The starting design is a 90-residue minibinder that sits across a helix and a strand of its target, an OsmC-like protein from Alphaproteobacteria. All structures and changes in binding described here come from computation, not experiment.

Target sequence: MTFDMPARHHFKITAKCPTHSRTDASARHHQVVIDEPEIRGGTDVAATPLETMLSSYLACLNVISHFIADEMGIRLDDMSMALDAEFDTGGVSTQSPATLPFPNLTLTVNVTSDANDTQLAQLQSDLYARCPVTVIFTQAGSNIDATWNVTKI

Starting binder: MRRITMNETDVFIILMAKLIRKLRKKGMSSAEIEKELEKRIKLRKLPSGITLAYFNPSDDGRPAPFNLKPPYKTAKGLKKLIREVIKEEQ

Co-folded model of the target and the binder:
Amino acid sequence: MTFDMPARHHFKITAKCPTHSRTDASARHHQVVIDEPEIRGGTDVAATPLETMLSSYLACLNVISHFIADEMGIRLDDMSMALDAEFDTGGVSTQSPATLPFPNLTLTVNVTSDANDTQLAQLQSDLYARCPVTVIFTQAGSNIDATWNVTKI
Amino acid sequence: MRRITMNETDVFIILMAKLIRKLRKKGMSSAEIEKELEKRIKLRKLPSGITLAYFNPSDDGRPAPFNLKPPYKTAKGLKKLIREVIKEEQ
Repeated sequence: MTFDMPARHHFKITAKCPTHSRTDASARHHQVVIDEPEIRGGTDVAATPLETMLSSYLACLNVISHFIADEMGIRLDDMSMALDAEFDTGGVSTQSPATLPFPNLTLTVNVTSDANDTQLAQLQSDLYARCPVTVIFTQAGSNIDATWNVTKI
Repeated sequence: MRRITMNETDVFIILMAKLIRKLRKKGMSSAEIEKELEKRIKLRKLPSGITLAYFNPSDDGRPAPFNLKPPYKTAKGLKKLIREVIKEEQ
């Protein structure tokens, strides 16, 4: 990622909702389809809203980590991630809205890199400070437990 | 080729060690280094009740949040960790 960013950027997203559970969102010339499983009255043609949001968190970690790696002159290859996000279902009930929807997130990152341990530590520290989705979760009070498994070149 | 695993406590310790070595090269005593690390590390309790350590290991970065292992989530435990790393970096 090598472009200049303005101080403020406006995302413009639109959506059509063919059914109560299906949302076809448009972002620039791309479409994201979001649904619900059949057991919750959906058609199960795509990930749920929360699964999609959590997937975008992992995508953000991927993009920002590579941006930081480029700044540092190190390689990150073969990145993969796993996330276990604990969700408090109480807020959906409308009777007692949850103040913390995602109390616990457990993140595992697997990557191959030419970086030494200090460079890997600096990259992770910078990522947690600079990733906007990480900042959103942290400011909301979510507990993120992150572990990186690194194969050295 | 080798593999390593780094949790957030491992990352925090590595960066503290780097800062400690930098401060020693500037002529700071262990007591002065301990005070400097205590200034750079802030424990914050989140609304969830979870305590994070915010640490800026560099002069020009932003503090990053670290979810440290339980004994280091208190001021006493964190102070003990700082002293242990200072001792290890002599």

Residues numbered above 100 belong to the target, and all others named here belong to the binder. The binder's first strand pairs with the target's through backbone hydrogen bonds from Arg2, Ile4 and Met6. Its first helix lays Val11, Ile14 and Leu15 around Ala121 on the target helix, while later strands and loops reach Ser125, Tyr128, Gly141 and Asn143. Each variant is built on and compared with the baseline, the best design so far.

## Two residues around Ala121

Met6, on the first strand, rests against Leu120 and Ala121, and Leu15, on the first helix, against Ala121 and Gln122. What does M6L+L15F do?

It is expected to reduce affinity, so the starting design stays. No reliable complex emerges to show new contacts. Both replacements are hydrophobic, so the trouble may be shape: a branch at position 6, a ring at 15, or both.

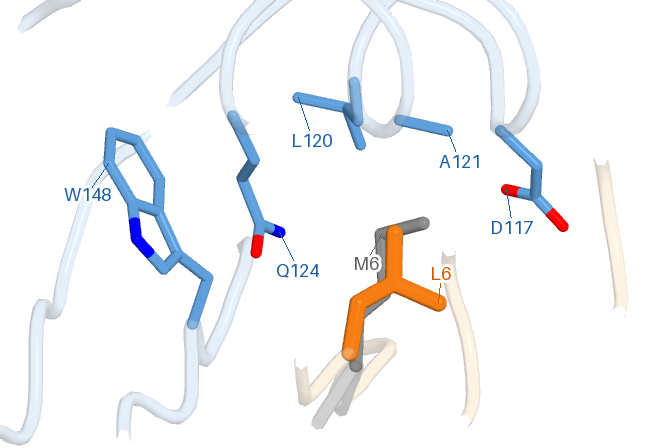
M6L near Leu120 and Ala121, with the old side chain gray, the new one orange and target residues blue. The close-ups each come from a single predicted structure, whose polar contacts are dashed; only those that persist from model to model count as bonds in the text.

## Moving a positive charge

Arg3 lies against Thr151 and hydrogen-bonds to it, while Ile50, on the third strand, touches Asn143. How does R3L+I50K fare?

This pair is expected to enhance affinity and becomes the baseline. Leu3 settles on Asn149 and Val150, and Lys50 keeps the Asn143 contact. Pro47 now meets Gly141 and Arg62 meets Arg130, although Arg2 loses a salt bridge to Asp117. Leucine may fit the paired strands better, but either mutation could be responsible.

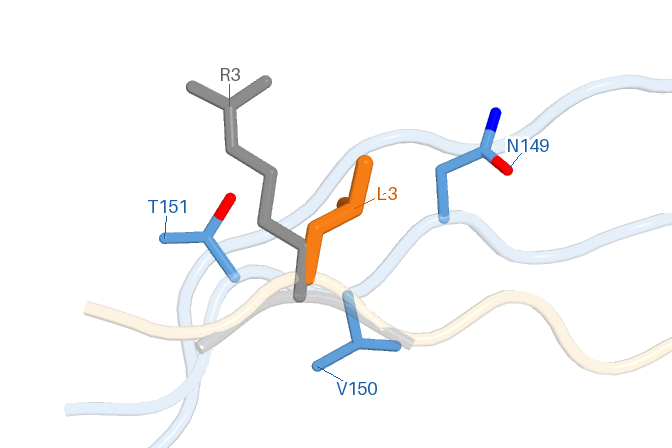
R3L beside the target's Asn149, Val150 and Thr151.

## Along the first helix

Asn7, just before the helix, grazes Ala146 and Thr147, and Lys18, within it, leans on Thr118. What follows from N7T+K18D?

The mutations are expected to enhance affinity, and both are kept. Thr7 and Asp18 touch the same residues as before, and Arg62 stops packing against Ala129. These contacts do not explain the gain.

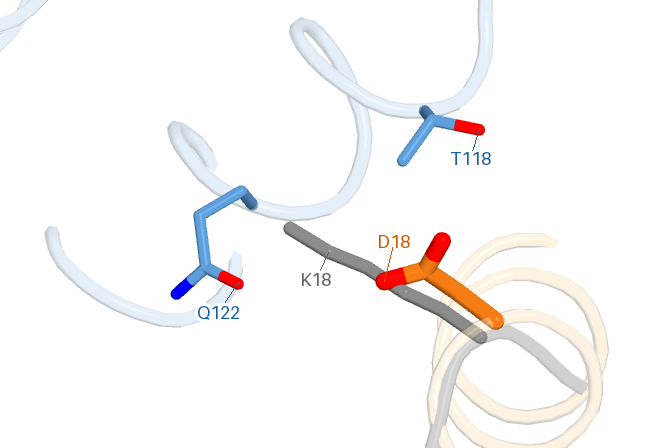
K18D with the target's Thr118 and Gln122.

## Polar residues across the site

Arg2 pairs with Lys152, and Glu8 lies against Tyr128 and bonds to the Ala146 backbone. In the loops, Arg62 sits near the like-charged Arg130, and Asn67 bonds to Asn143 and the Ile144 backbone. What about R2M+E8D+R62F+N67D?

The set is expected to reduce affinity sharply and is dropped. The binder cannot be placed with confidence. Perhaps the shorter Asp8 cannot reach its partner, or Asp67 lacks a needed hydrogen-bond donor.

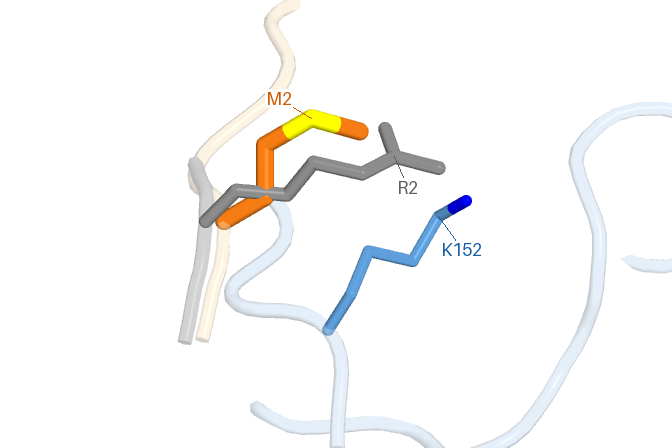
R2M next to the target's Lys152.

## A smaller side chain and an acid

Ile14 spans Asp117, Thr118 and Ala121, while Asn67 bonds to Asn143 and Ile144. How much does I14V+N67D matter?

It is expected to reduce affinity greatly, and the baseline stands. There is no dependable structure to inspect. N67D has now appeared in two large losses, which casts suspicion on it, though valine may also cover less of the target helix.

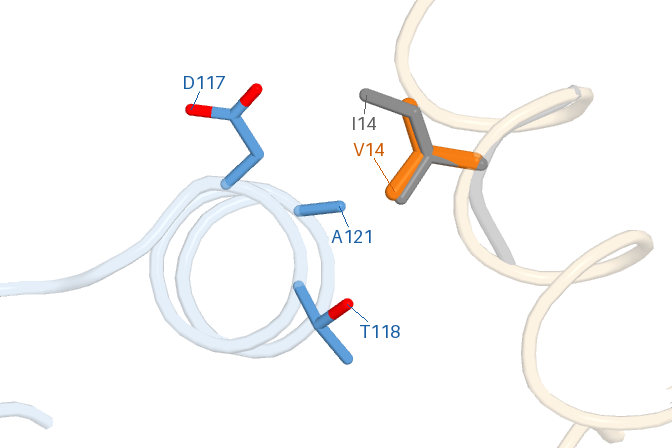
I14V facing Asp117, Thr118 and Ala121.

## Conservative exchanges

On the strand, Leu3 touches Asn149 and Val150, and Thr5 hydrogen-bonds to Asn149. On the helix, Val11 meets Ala121 and Gln124, and Leu15 meets Ala121 and Gln122. Where does L3I+T5A+V11I+L15M lead?

Together these are expected to reduce affinity steeply, and none is retained. The binding arrangement is uncertain. Alanine cannot make threonine's side-chain hydrogen bond, and several small changes of shape may add up to a poor fit.

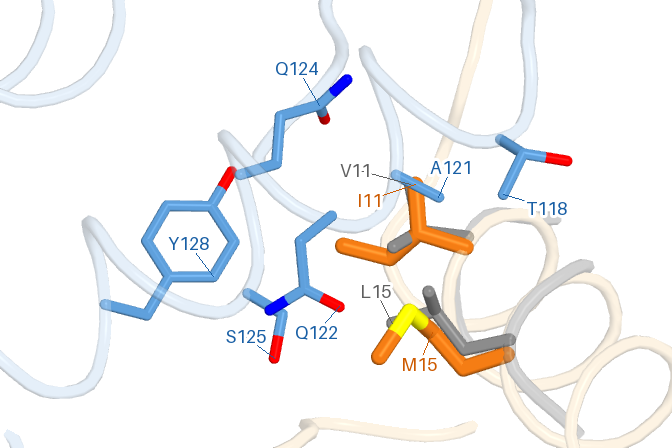
L15M and V11I around Ala121, Gln122 and Gln124.

## Trimming one residue, extending another

Leu3 lies over Asn149 and Val150, and Phe66, on the fourth strand, presses on Ser125. Which way does L3V+F66Y go?

The variant is expected to reduce affinity and is set aside. Val3 trades Val150 for Thr151, and Tyr66 hydrogen-bonds to Ser125, which Ala64 no longer touches. The new bond may not repay the altered packing.

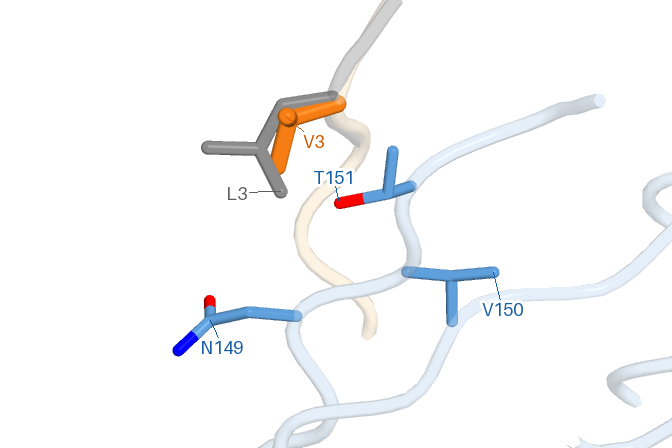
L3V across from Asn149, Val150 and Thr151.

## An amide at position 6

Met6 nestles against Leu120 and Ala121, while Pro57, in a loop, brushes Gln122 and Ser125. What happens with M6Q+P57T?

This is expected to reduce affinity, leaving the baseline unchanged. Gln6 keeps the backbone bond to Trp148 and adds hydrogen bonds to Gln124 and the Asp117 backbone, but gives up methionine's packing. Thr57 only skims Gln122, and Ile14 loses Asp117. Polar bonds seem a poor substitute for hydrophobic contact here.

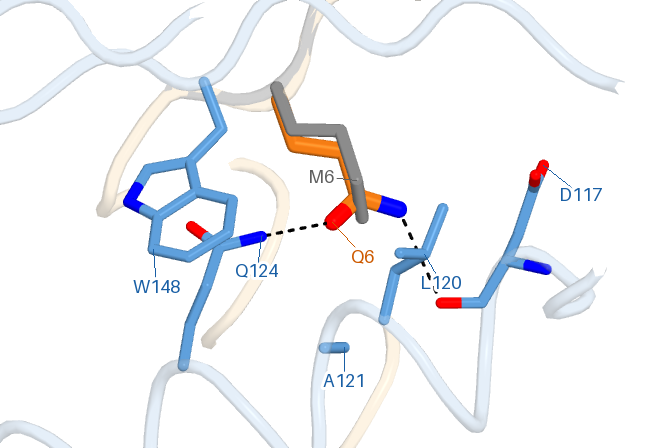
M6Q among Asp117, Leu120, Ala121, Gln124 and Trp148.

## From the terminus to a loop

Met1 touches Thr151 and Ile153, and Ile4 pairs with Val150 and rests on Lys152. Leu15 covers Ala121 and Gln122, and Ser48 bonds to the Gly141 backbone. What comes of M1S+I4Q+L15Y+S48Q?

The combination is expected to reduce affinity markedly and is discarded. No trustworthy complex results. Plausibly, the strand loses useful nonpolar surface, or tyrosine crowds the target helix.

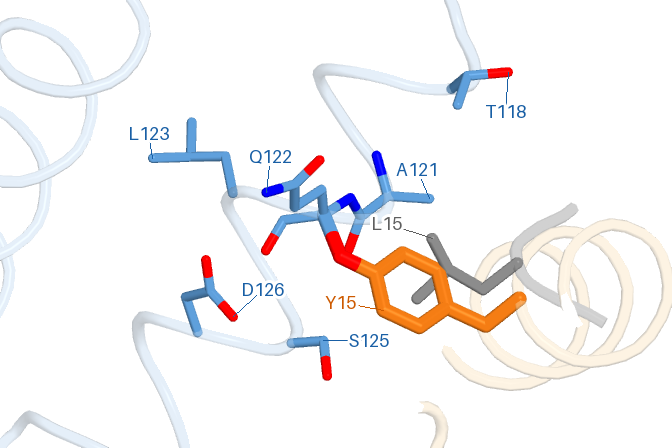
L15Y near Ala121, Gln122 and Ser125.

## Redistributing bulk on the strand

Ile4 lies against Lys152, and Met6 against Leu120 and Ala121, while their backbones bond to Val150 and Trp148. How does the strand take I4Y+M6S?

These mutations are expected to reduce affinity severely, so neither carries forward. The prediction settles on no clear placement. Serine is probably too small and polar to stand in for methionine, though the ring at position 4 could contribute.

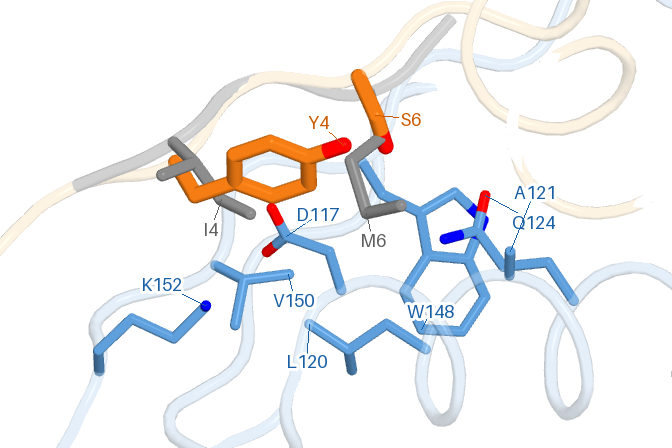
I4Y and M6S with Leu120, Ala121, Trp148, Val150 and Lys152.

## Histidine on the helix

Leu15 contacts Ala121 and Gln122, and Arg62 is close to Arg130. What is the effect of L15H+R62K?

The pair is expected to reduce affinity and is not kept. His15 holds Ala121 and bonds to Ser125, while Lys62 has no stable partner. Leu46 gains Asn143 and Asn67 gains Asp145, but packing is lost between Glu8 and Ala146, Val11 and Gln124, and Asp18 and Thr118. That pattern suggests a less well seated helix.

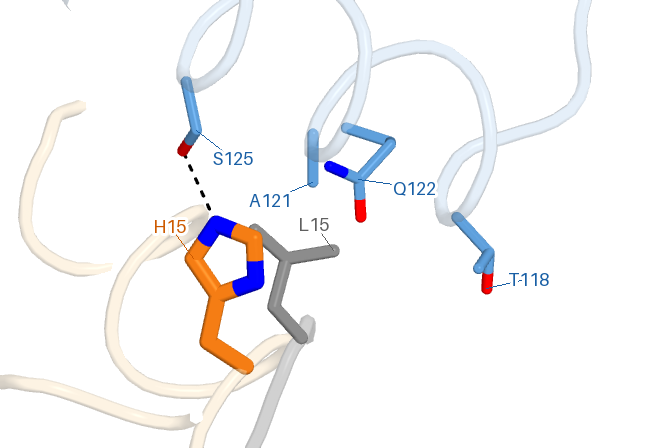
L15H beside Ala121, Gln122 and Ser125.

## Two aspartates and a ring

Glu8 lies on Tyr128 and Ala146 near Asp145, Val11 meets Ala121 and Gln124, and Pro57 lightly touches Gln122 and Ser125. What should E8D+V11D+P57Y do?

It is expected to reduce affinity by a wide margin, and the baseline holds. Its own position on the target is unresolved. One likely cost is stripping water from a charged Asp11 between the helices.

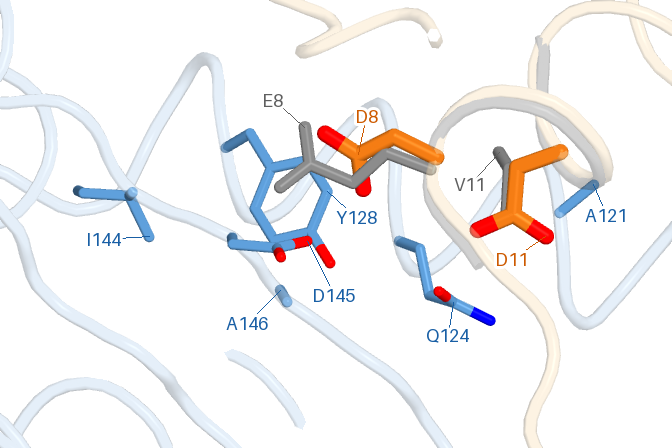
E8D and V11D near Ala121, Gln124 and Tyr128, with the variant overlaid on the baseline's pose.

## Lysine and threonine

Leu3 sits on Asn149 and Val150, and Val11 on Ala121 and Gln124. Does L3K+V11T help or hurt?

The change is expected to reduce affinity and is left behind. Lys3 shifts to Thr151, much like the original arginine. Thr11 keeps valine's contacts and adds a hydrogen bond to Gln124. The loss may reflect leucine's missing packing, the cost of burying a hydroxyl, or both.

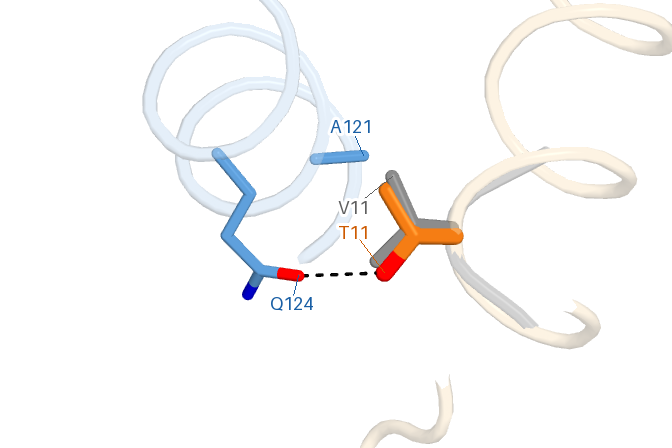
V11T against Ala121 and Gln124.

## Rearranging charges

Glu8 touches Tyr128 and Ala146 close to the acidic Asp145, and Leu52, on the third strand, touches Thr138. The loop residues Ser58 and Pro71 have no regular partners. How does E8Q+L52K+S58T+P71E compare?

Expected to enhance affinity, it becomes the baseline. Gln8 retains the packing but sheds both the repulsion from Asp145 and the bond to the Ala146 backbone. Lys52 grazes Ser142 through Ile144, Thr58 grazes Gln122, and Glu71 stays clear. Removing a charge while keeping side-chain length is a plausible, though not isolated, cause.

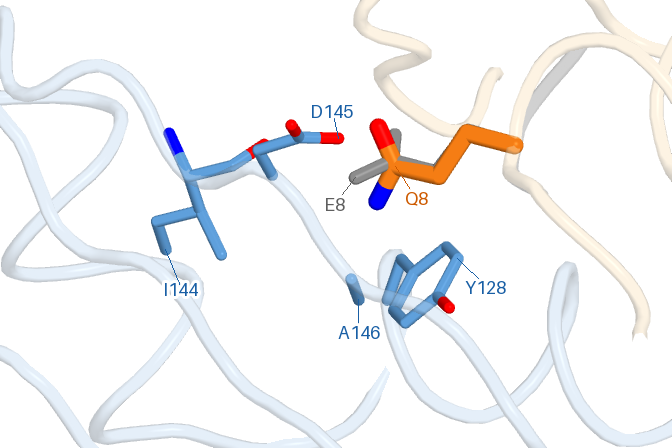
E8Q near Tyr128, Asp145 and Ala146.

## Strand, helix and loops together

Arg2 pairs with Lys152, and Ile14 rests on Asp117 and Ala121. Thr58 skims Gln122, and Asn67 now only brushes Asn143 through Asp145. What does R2L+I14K+T58Q+N67Y bring?

It is expected to reduce affinity strongly and is rejected. Without a credible complex the cause stays open, but Lys14 puts a charge on the helix's nonpolar face, and Tyr67 may be too bulky.

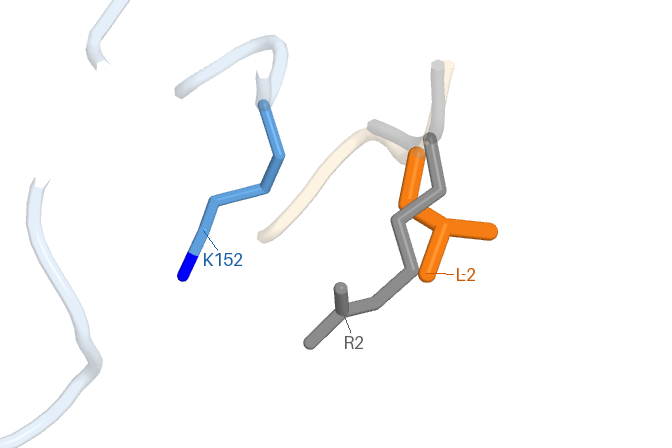
R2L alongside the target's Lys152.

## Where strand meets helix

Thr5 bonds to Asn149, Met6 lies against Leu120 and Ala121, and Gln8 against Tyr128 and Ala146. How does the more hydrophobic T5I+M6L+Q8W perform?

This variant is expected to reduce affinity substantially, so the baseline remains. Its contacts cannot be assigned reliably. Isoleucine lacks threonine's hydroxyl and tryptophan may not fit, while a second loss involving M6L hints that methionine's unbranched shape matters.

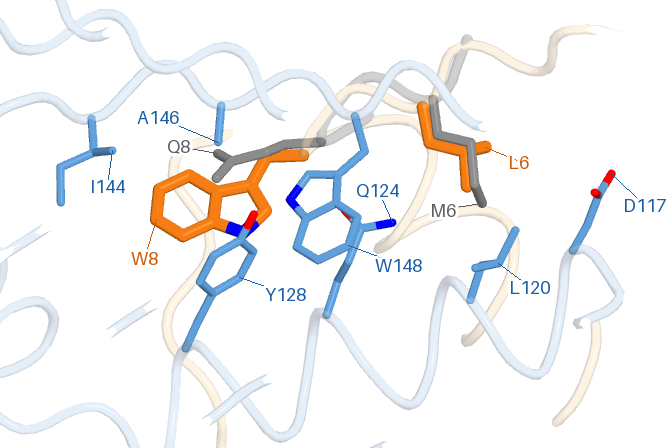
M6L and Q8W among Leu120, Gln124, Tyr128 and Trp148.

## A loop and the third helix

Pro57 makes only glancing contact with Gln122 and Ser125. Neither its neighbor Asn56 nor Ala75, on the third helix, consistently reaches the target. What of N56D+P57R+A75E?

These mutations are expected to enhance affinity and join the baseline. Arg57 lies along Gln122, hydrogen-bonds to Ser125 and forms a salt bridge with Asp126, while Asp56 and Glu75 remain unengaged. Gln8 exchanges packing on Tyr128 for hydrogen bonds to it and the Ile144 backbone. Ile14 regains Thr118, Arg62 escapes Arg130, and Pro65 loses Thr138. Arginine's reach and charge offer the likeliest explanation, although it is not tested alone.

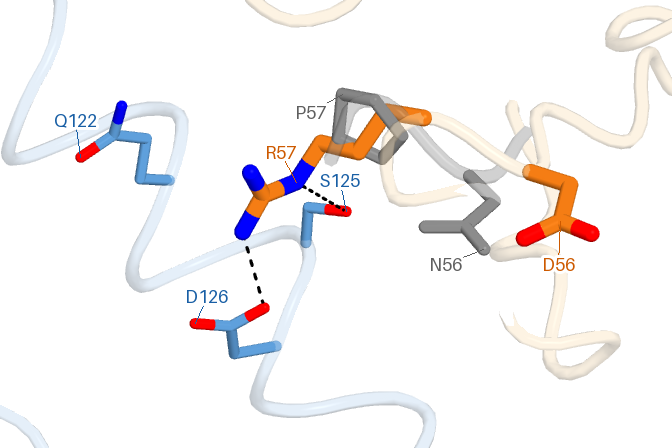
P57R and N56D with Gln122, Ser125 and Asp126.

## Two hydroxyl groups

Val11 sits against Ala121 and Gln124, and Arg57 engages Gln122, Ser125 and Asp126. What results from V11T+R57Y?

The pair is expected to reduce affinity and is not adopted. Thr11 again bonds to Gln124, and Tyr57 holds only Gln122, by packing and a hydrogen bond. Gln8 loses its hydrogen bonds and Ile14 loses Thr118. New packing at Gly141 and Thr138 apparently cannot offset these losses and the missing salt bridge.

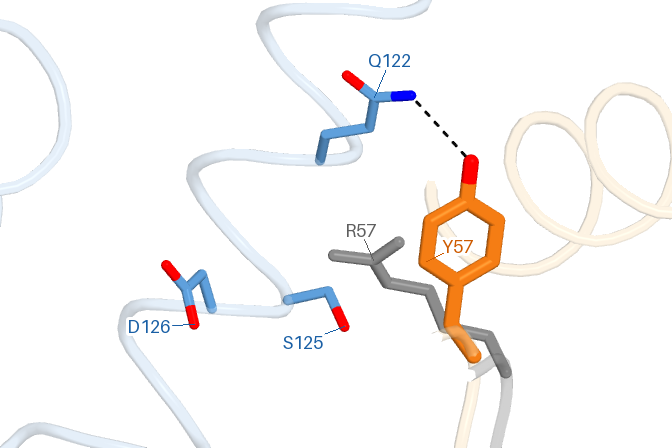
R57Y facing Gln122, Ser125 and Asp126.

## What the predictions favor

The best design carries R3L+N7T+E8Q+K18D+I50K+L52K+N56D+P57R+S58T+P71E+A75E. Together these mutations are expected to enhance affinity greatly over the start, and the interface is modelled with confidence.

Final binder: MRLITMTQTDVFIILMADLIRKLRKKGMSSAEIEKELEKRIKLRKLPSGKTKAYFDRTDDGRPAPFNLKPEYKTEKGLKKLIREVIKEEQ

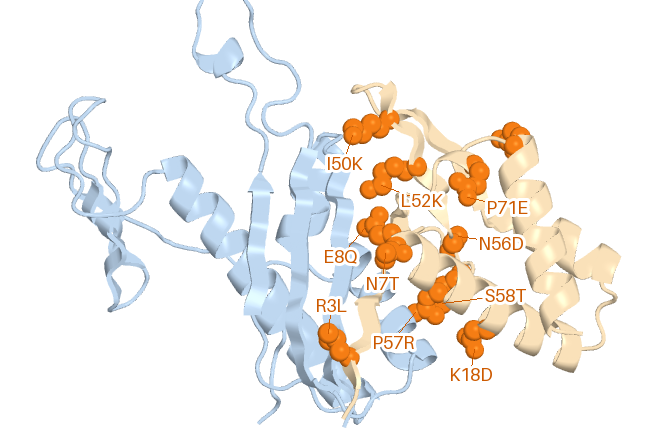
The whole final complex, with the target pale blue, the binder pale orange and side chains that differ from the start as orange spheres.

Because every variant combines mutations, preferences at single positions are inferences. The predictions favor a binder strand paired with the target from Trp148 to Lys152, with leucine at position 3, a hydroxyl at 5 for Asn149, and nonpolar Ile4 and Met6. Around Ala121, they favor the closely fitted hydrophobic group of Met6, Val11, Ile14 and Leu15. Every variant that alters this group is expected to reduce affinity, even when it adds a hydrogen bond.

Around that core, they favor polar side chains matched to their neighbors: a neutral glutamine at 8 near Asp145, an arginine at 57 reaching Asp126, an aspartate at 18 that bonds to Gln122 in the final model, and lysines at 50 and 52, which there pack against and bond to Asn143, respectively. They argue against rings, charges or polar groups in the core, a short acid or bulky ring at 8 or 67, and giving up snug packing for an extra hydrogen bond.